Side-chain changes in a minibinder against a Zn(2)-C6 domain protein

A leucine midway along one target helix, touched by five side chains of the starting binder, marks this site. The target is a Zn(2)-C6 fungal-type domain-containing protein from Chaetothyriales, possibly one domain of it, and the binder has 71 residues in three helices. Every structure, gain, loss and tie below is a computational estimate, not a measurement.

Target: MSFPIAPRPSLSGGDQGPPSPALAKSRKISTACGACKQRKTRCTGGEPCDACATRNSECIYDAAADQRRKIANQRNVQELALAEMDLSRKQALLGGIISIIRAGGSRSTNDLVDFIRSGIDLSSLAAYVRNEVYTNMAVEQAYRDIDFTITIEGGSDLPSPSQLLSRLDSAQSTQSQNQSHSLPGSESTSGSTSVHAPDPSISR

Starting binder: SRRARIIILIRLHIYFNFLIRDLRRDNGSVDDDALEALYDLFRRLLEEFADSGDDRFDRIVDRLDDYFFRR

Folding the sequences together gives this model.
Amino acid sequence: MSFPIAPRPSLSGGDQGPPSPALAKSRKISTACGACKQRKTRCTGGEPCDACATRNSECIYDAAADQRRKIANQRNVQELALAEMDLSRKQALLGGIISIIRAGGSRSTNDLVDFIRSGIDLSSLAAYVRNEVYTNMAVEQAYRDIDFTITIEGGSDLPSPSQLLSRLDSAQSTQSQNQSHSLPGSESTSGSTSVHAPDPSISR
Amino acid sequence: SRRARIIILIRLHIYFNFLIRDLRRDNGSVDDDALEALYDLFRRLLEEFADSGDDRFDRIVDRLDDYFFRR
């Protein structure tokens, strides 16, 4: 028998209401017992469910574990969303700064450098940069020309974040001290700078 | 989560280095003083995503810089 195309009508959670034909003895399973979940088999519900009765295994419904799992998942989604918003704000800041340097002229660039070097807080720097983008048409156009999505999807020659994380995890478990990479942006020496390189010039 | 922060940090690093590469290609006379200030600011931004002093974070930055500058 094809399973149920539409088991209707059913009780909500097996508390009360009209019976459902179908899957569970007297209630629809929103949560399978632990044994059925582990085996990825259909749970009939009940105490014990049919599978656990047949196997003489303990039939336990762990609603608290399911709730903890749901709460943890919600928290992870919220944390990711906040992190993505923060990334977007930082990308906009860097894009605005690049646009000022590209199209703002020497005076605007020098003023920007002075602001950055003053140690001004990032909120105030972002407000300054935003104002320059809004009030200078050349800077605004340079900002609009930036493709903010190109590095998220990776250029054809850029590694994905997952690939970099996977390689880093592998290298860490295999070799910690000898794994070094040059850091050509900040320096041209080997990238293993904490203990491995005797060079004191790496930021600590 | 710590893994999500690291992924976001890598995306920001890729984005920044792409912008710098394009800036240098379009204008070969970009002021070195401005570039230095940009790299200093970028490190401040990275520190907001990472646990300061985390050796794993430093290695990720090293790998990204190596990738962008090896050509």

That leucine, target L94, lies in a hydrophobic strip bordered by charged E84, K90, R102 and R117. Each trial alters the template, meaning the best design so far.

Trial 1. In the R21W+E48K variant, the predicted interaction with the target is greatly weakened. Binder R21 loses its salt bridge to target D157, and binder E48 its bridge to target K90 and contact with L122. Neither replacement finds a steady partner, and the binder shifts. Lysine near K90 is plausibly repelled, but either change could be responsible. Both are dropped.

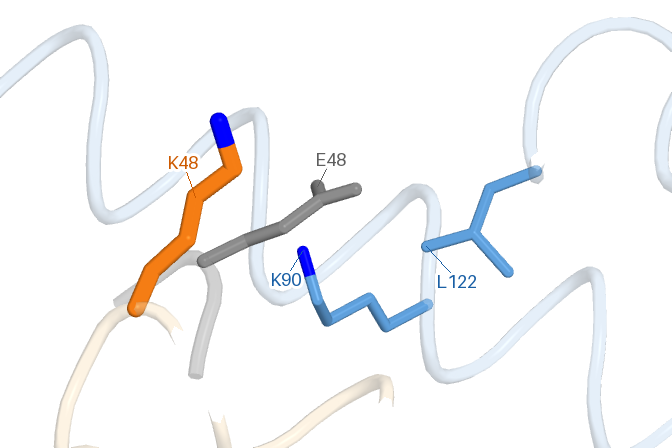
E48K beside target K90 and L122, with the old side chain gray, the new one orange and target residues blue. The close-ups each come from a single predicted structure, whose polar contacts are dashed; only those that persist from model to model count as bonds in the text.

Trial 2. The modelled interface after Y15F+A34V+I60V is more stable. Without its hydroxyl, binder residue 15 gives up a hydrogen bond to the target Q91 backbone and trades L94 for I146, keeping Q91, F148 and T151. Binder V34 rests against target I101 and V113, which alanine only grazes, while V60 keeps the contact with target L168. A better nonpolar fit at 15 or 34 may explain the gain. This variant becomes the template.

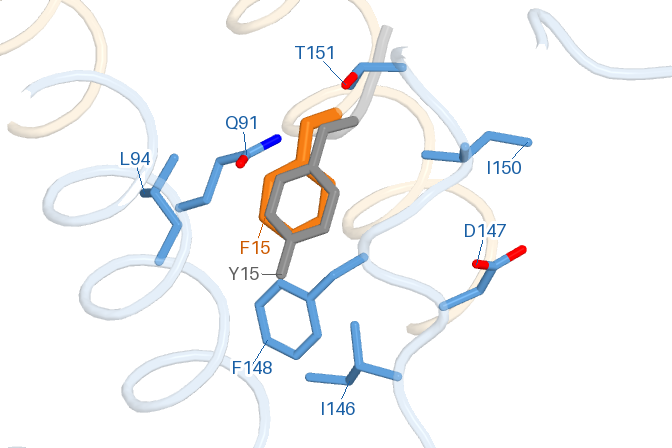
Y15F among target Q91, L94, I146, F148 and T151.

Trial 3. The F16W+L64F variant, built from the template, is predicted to be the weaker binder. Binder W16 meets target L94 as phenylalanine does, but F64 loses leucine's hold on target L164, and binder I14 leaves target T151. The larger rings may disturb the fit. The template stands.

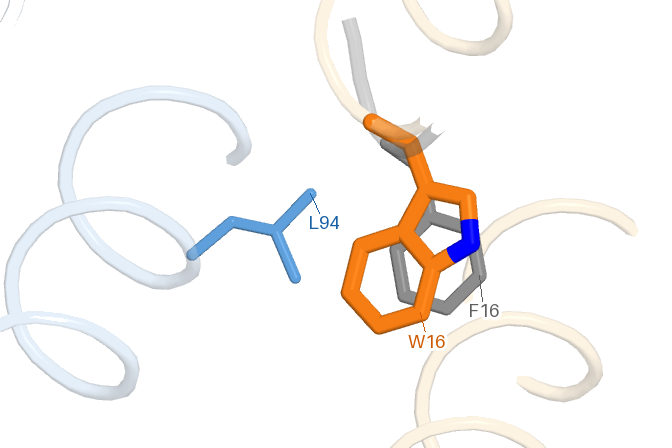
F16W next to target L94.

Trial 4. In the I6L+F18Y+L41V variant, the computed interaction is preserved. Binder L6 stays on target L165, Y18 adds a hydrogen bond to the target D147 backbone, and V41 adds target I97 to I116 and L125. The pose moves and binder F15 loses target T151, so gains and losses may cancel. Nothing is carried forward.

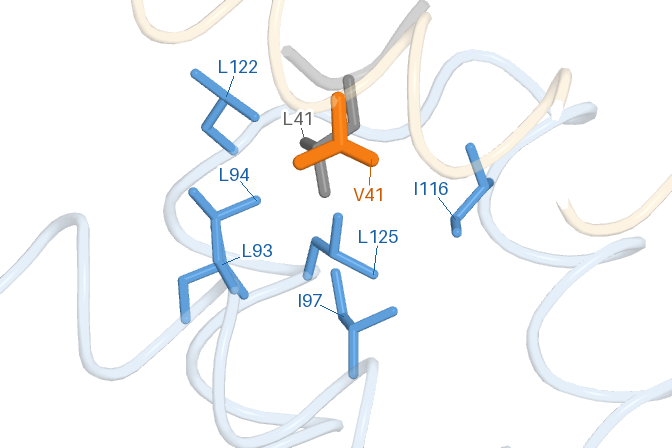
L41V with target I97, I116 and L125.

Trial 5. The interface after D26E+A37M is predicted to be about as stable as before. Binder E26 retains the negative charge and the salt bridge to target R102. The longer M37 touches target I116 instead of V113, while binder D33 loses its bridge to target R117. The template is unchanged.

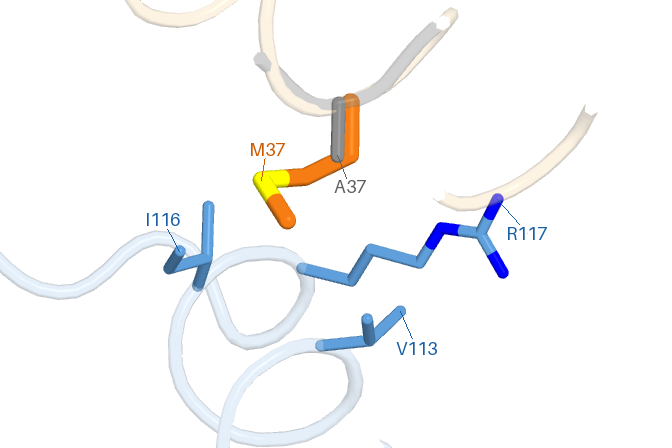
A37M near target V113, I116 and R117.

Trial 6. The R44Y+D66K+F69L variant is expected to bind neither more strongly nor more weakly. Binder Y44 still leans on target L122 but lacks arginine's hydrogen bond to the I120 backbone, which therefore seems dispensable. Binder positions 66 and 69 have no lasting target contact before or after. None of these changes is kept.

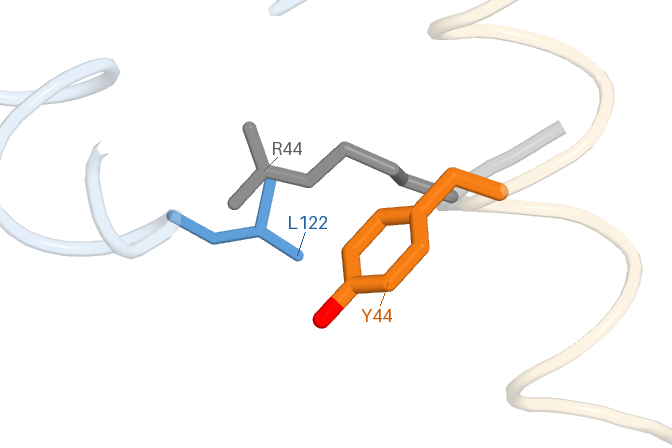
R44Y by target L122, with the old binder laid onto the new pose.

Trial 7. In the D40W+R63L variant, the modelled interaction holds level. Binder W40 reaches target I116 and G119, where aspartate has no steady partner. Binder L63 keeps target L168 and removes a positive charge near R167. The contacts look favorable and do not explain the tie. The template stays.

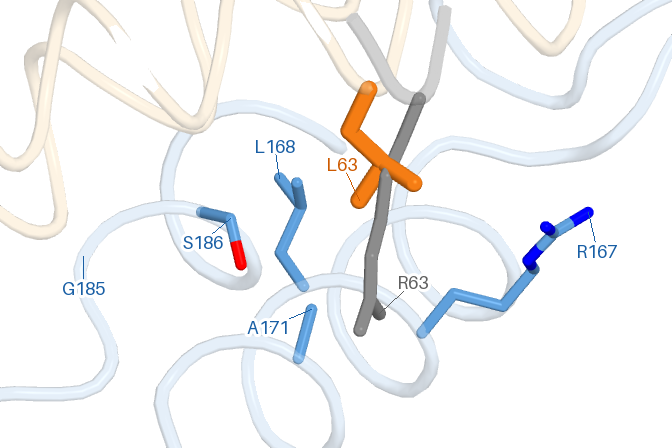
R63L beside target R167 and L168.

Trial 8. The computed interface after L23W+Y67M is about as stable as the template's. Binder W23 adds target I98 to I101 and R102, while M67 exchanges target L158 and P159 for L164. Losses elsewhere, including the bridge from binder R3 to target D169, may offset the added packing. Neither change is adopted.

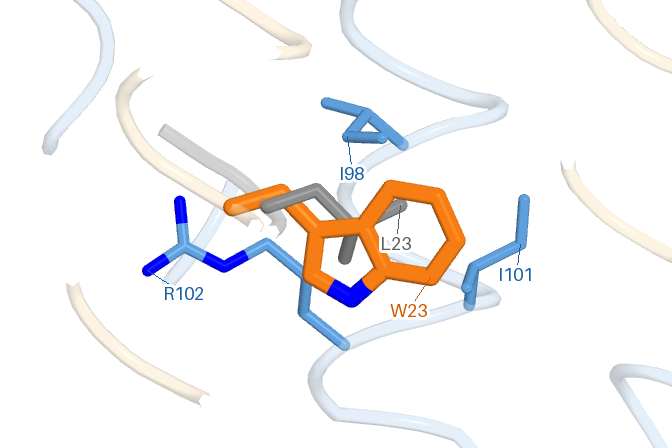
L23W against target I98, I101 and R102.

Trial 9. The I6M+F49Q variant is neither stronger nor weaker in predicted binding. Binder M6 keeps target L165. Binder Q49 replaces the ring's packing against target D86 and K90 with a hydrogen bond to D86, suggesting that this charged edge also accepts a polar partner. The template remains.

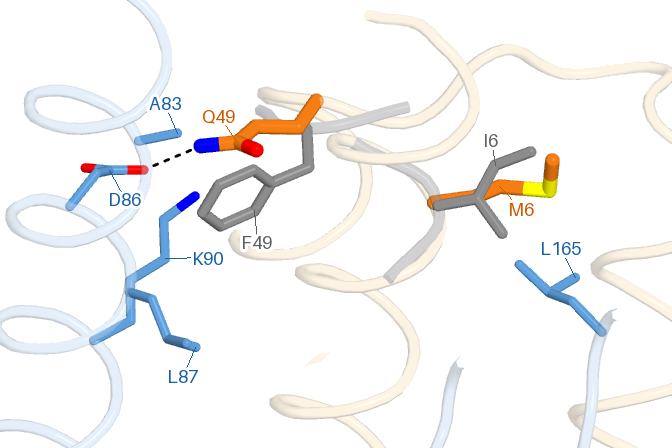
F49Q and I6M with target D86, K90 and L165.

Trial 10. In the D40R+L41V variant, the predicted interaction is strengthened. Binder residue 40, previously unengaged, now lies against target L168, and the smaller V41 swaps target L125 for I97 while keeping I116. The binder resettles: its H13 hydrogen-bonds to the target P159 backbone and its F16 gains target L164, while its R3 leaves target L165 and D169. L41V also appears in the tie of trial 4, so the gain may depend on R40 or on the pair. This variant becomes the template.

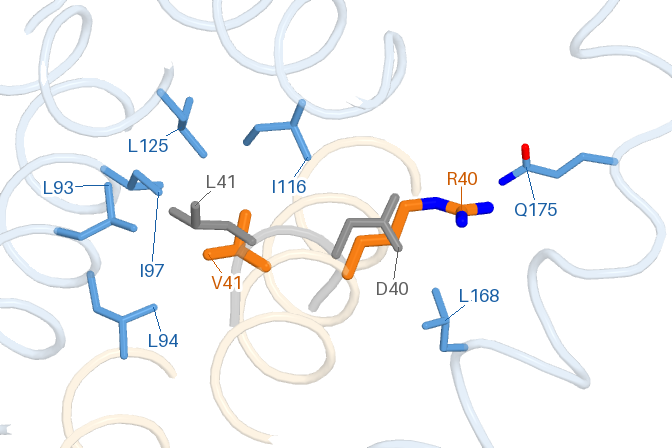
L41V and D40R with target I97, I116, L125 and L168, the old binder laid onto the new pose.

Trial 11. The modelled interface after F18Y+R63Y is about as stable as before. Binder residue 18 moves from target L158 to I150 and D147, again bonding to the D147 backbone. Binder Y63 only brushes target R167, where arginine has no steady contact. The extra hydrogen bond seems to add little, and the template stands.

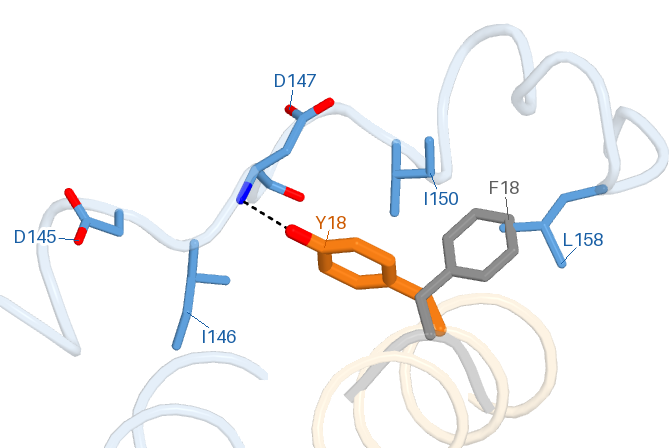
F18Y near target D147, I150 and L158, with the old binder superposed on the new pose.

Trial 12. The I8L+L45M variant is predicted to match the template in binding strength. Binder L8 keeps target A83, E84 and L87, while M45 keeps target K90 and L94 and exchanges L122 for L93. Both remain nonpolar, which may explain the tolerance. Binder R11 loses its bridge to target E84 at no net cost. Neither change is kept.

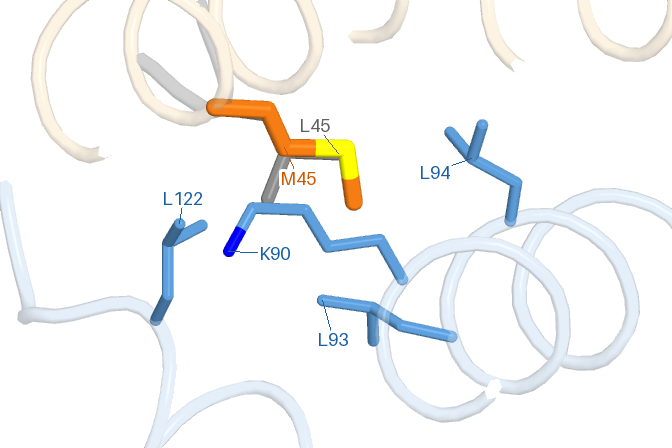
L45M among target K90, L93, L94 and L122.

Trial 13. In the V41Y+L46F variant, the computed interaction is greatly weakened. In the template, binder V41 sits against target I97 and I116, and binder L46 scarcely reaches target L165. The variant cannot be placed reliably, so its contacts are unknown. Tyrosine may be too large or polar for a spot that accepts leucine and valine, though F46 could contribute. Both are dropped.

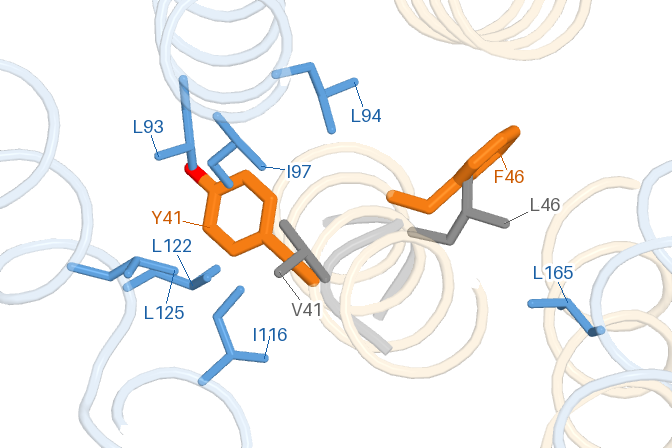
V41Y and L46F laid onto the earlier design's pose, near target I97, I116 and L165.

Trial 14. The interface after I8L+R11E+L12N is predicted to be far less stable. Binder L8 loses target E84, and E11 touches target P161 instead of bridging to E84. Polar N12 keeps target L87 but loses K90. Trial 12 tolerates both I8L and loss of that bridge, which points to the new negative charge or the missing leucine at 12. The template stays.

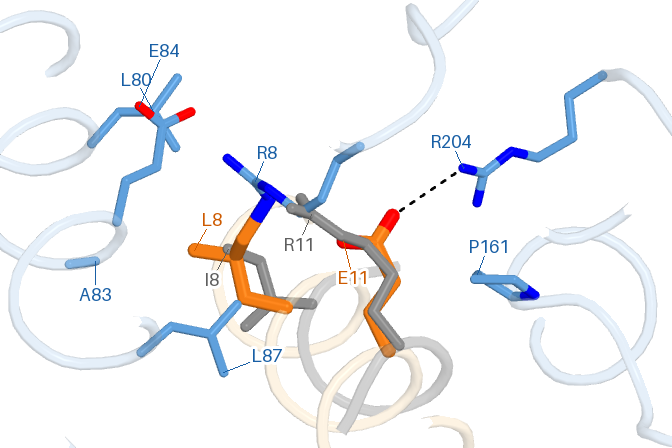
I8L and R11E with target A83, E84, L87 and P161, the old binder laid onto the new pose.

Trial 15. The I10T+R11E+F18Y variant is expected to be the weaker binder. The pose shifts, and binder residue 10 leaves target I152 to skim S160, P161 and S162. Binder E11 keeps target L87 without the E84 bridge, and Y18 again bonds to the target D147 backbone. Since F18Y appears in two ties, repulsion at 11 or lost packing at 10 is the likelier cause. Nothing is carried forward.

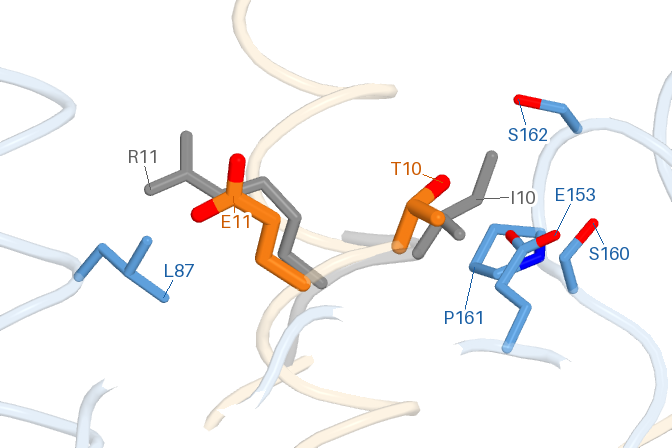
R11E and I10T with target L87, S160, P161 and S162, the old binder superposed on the new pose.

Trial 16. In the F15E+D26M variant, the predicted interaction is much weaker. Binder E15 hydrogen-bonds to target Q91 but abandons I146, F148 and I150. Binder M26 touches target R102 without a salt bridge, although binder D22 forms one as the pose shifts. A charge in place of the ring plausibly suits this nonpolar patch poorly, but the two changes are not separated. Both are dropped.

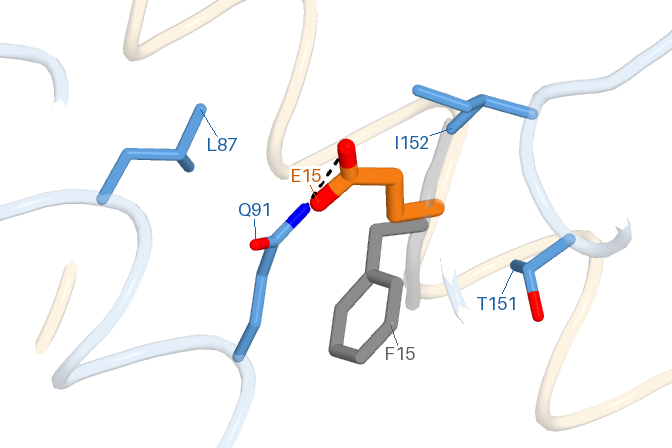
F15E near target Q91 and T151, with the old binder laid onto the new pose.

The best design comes from trial 10 and carries Y15F+A34V+D40R+L41V+I60V. It is predicted to bind far better than the start, with a confidently modelled interface.

Final binder: SRRARIIILIRLHIFFNFLIRDLRRDNGSVDDDVLEALYRVFRRLLEEFADSGDDRFDRVVDRLDDYFFRR

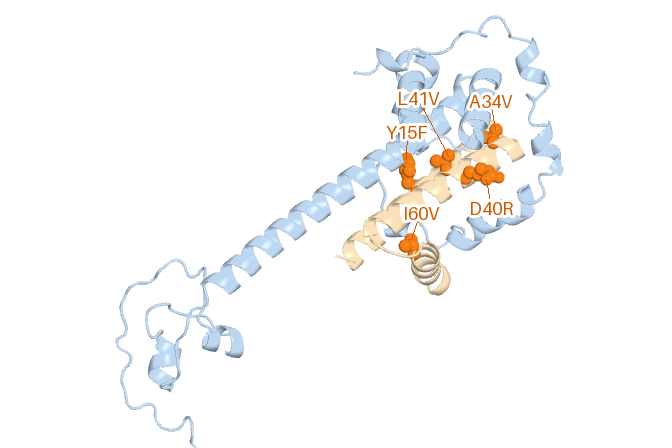
The whole final complex, target pale blue and binder pale orange, with side chains that differ from the start as orange spheres.

The predictions favor a nonpolar binder face. On helix 1, binder I8 and L12 cover target L87, F16 and L19 cover target L94, and I10 meets target I152. Phenylalanine suits binder position 15, against target I146, F148 and I150. On helix 2, valines at 34 and 41 fit target I101, I97 and I116, and leucine or methionine serves at binder 45. Binder R40, on target L168, is favored together with V41.

Around this face, the favored design pairs binder R11 with target E84, an acid at binder 26 with target R102, and binder E48 with target K90. The predictions disfavor variants with reversed charge at binder 11 or 48, polar replacements at 10 or 12, a charge at 15, or larger aromatics at 16 and 64 or at 41 and 46. Each warning is inferred from changes made in combination, and an added contact or hydrogen bond often brings no predicted gain.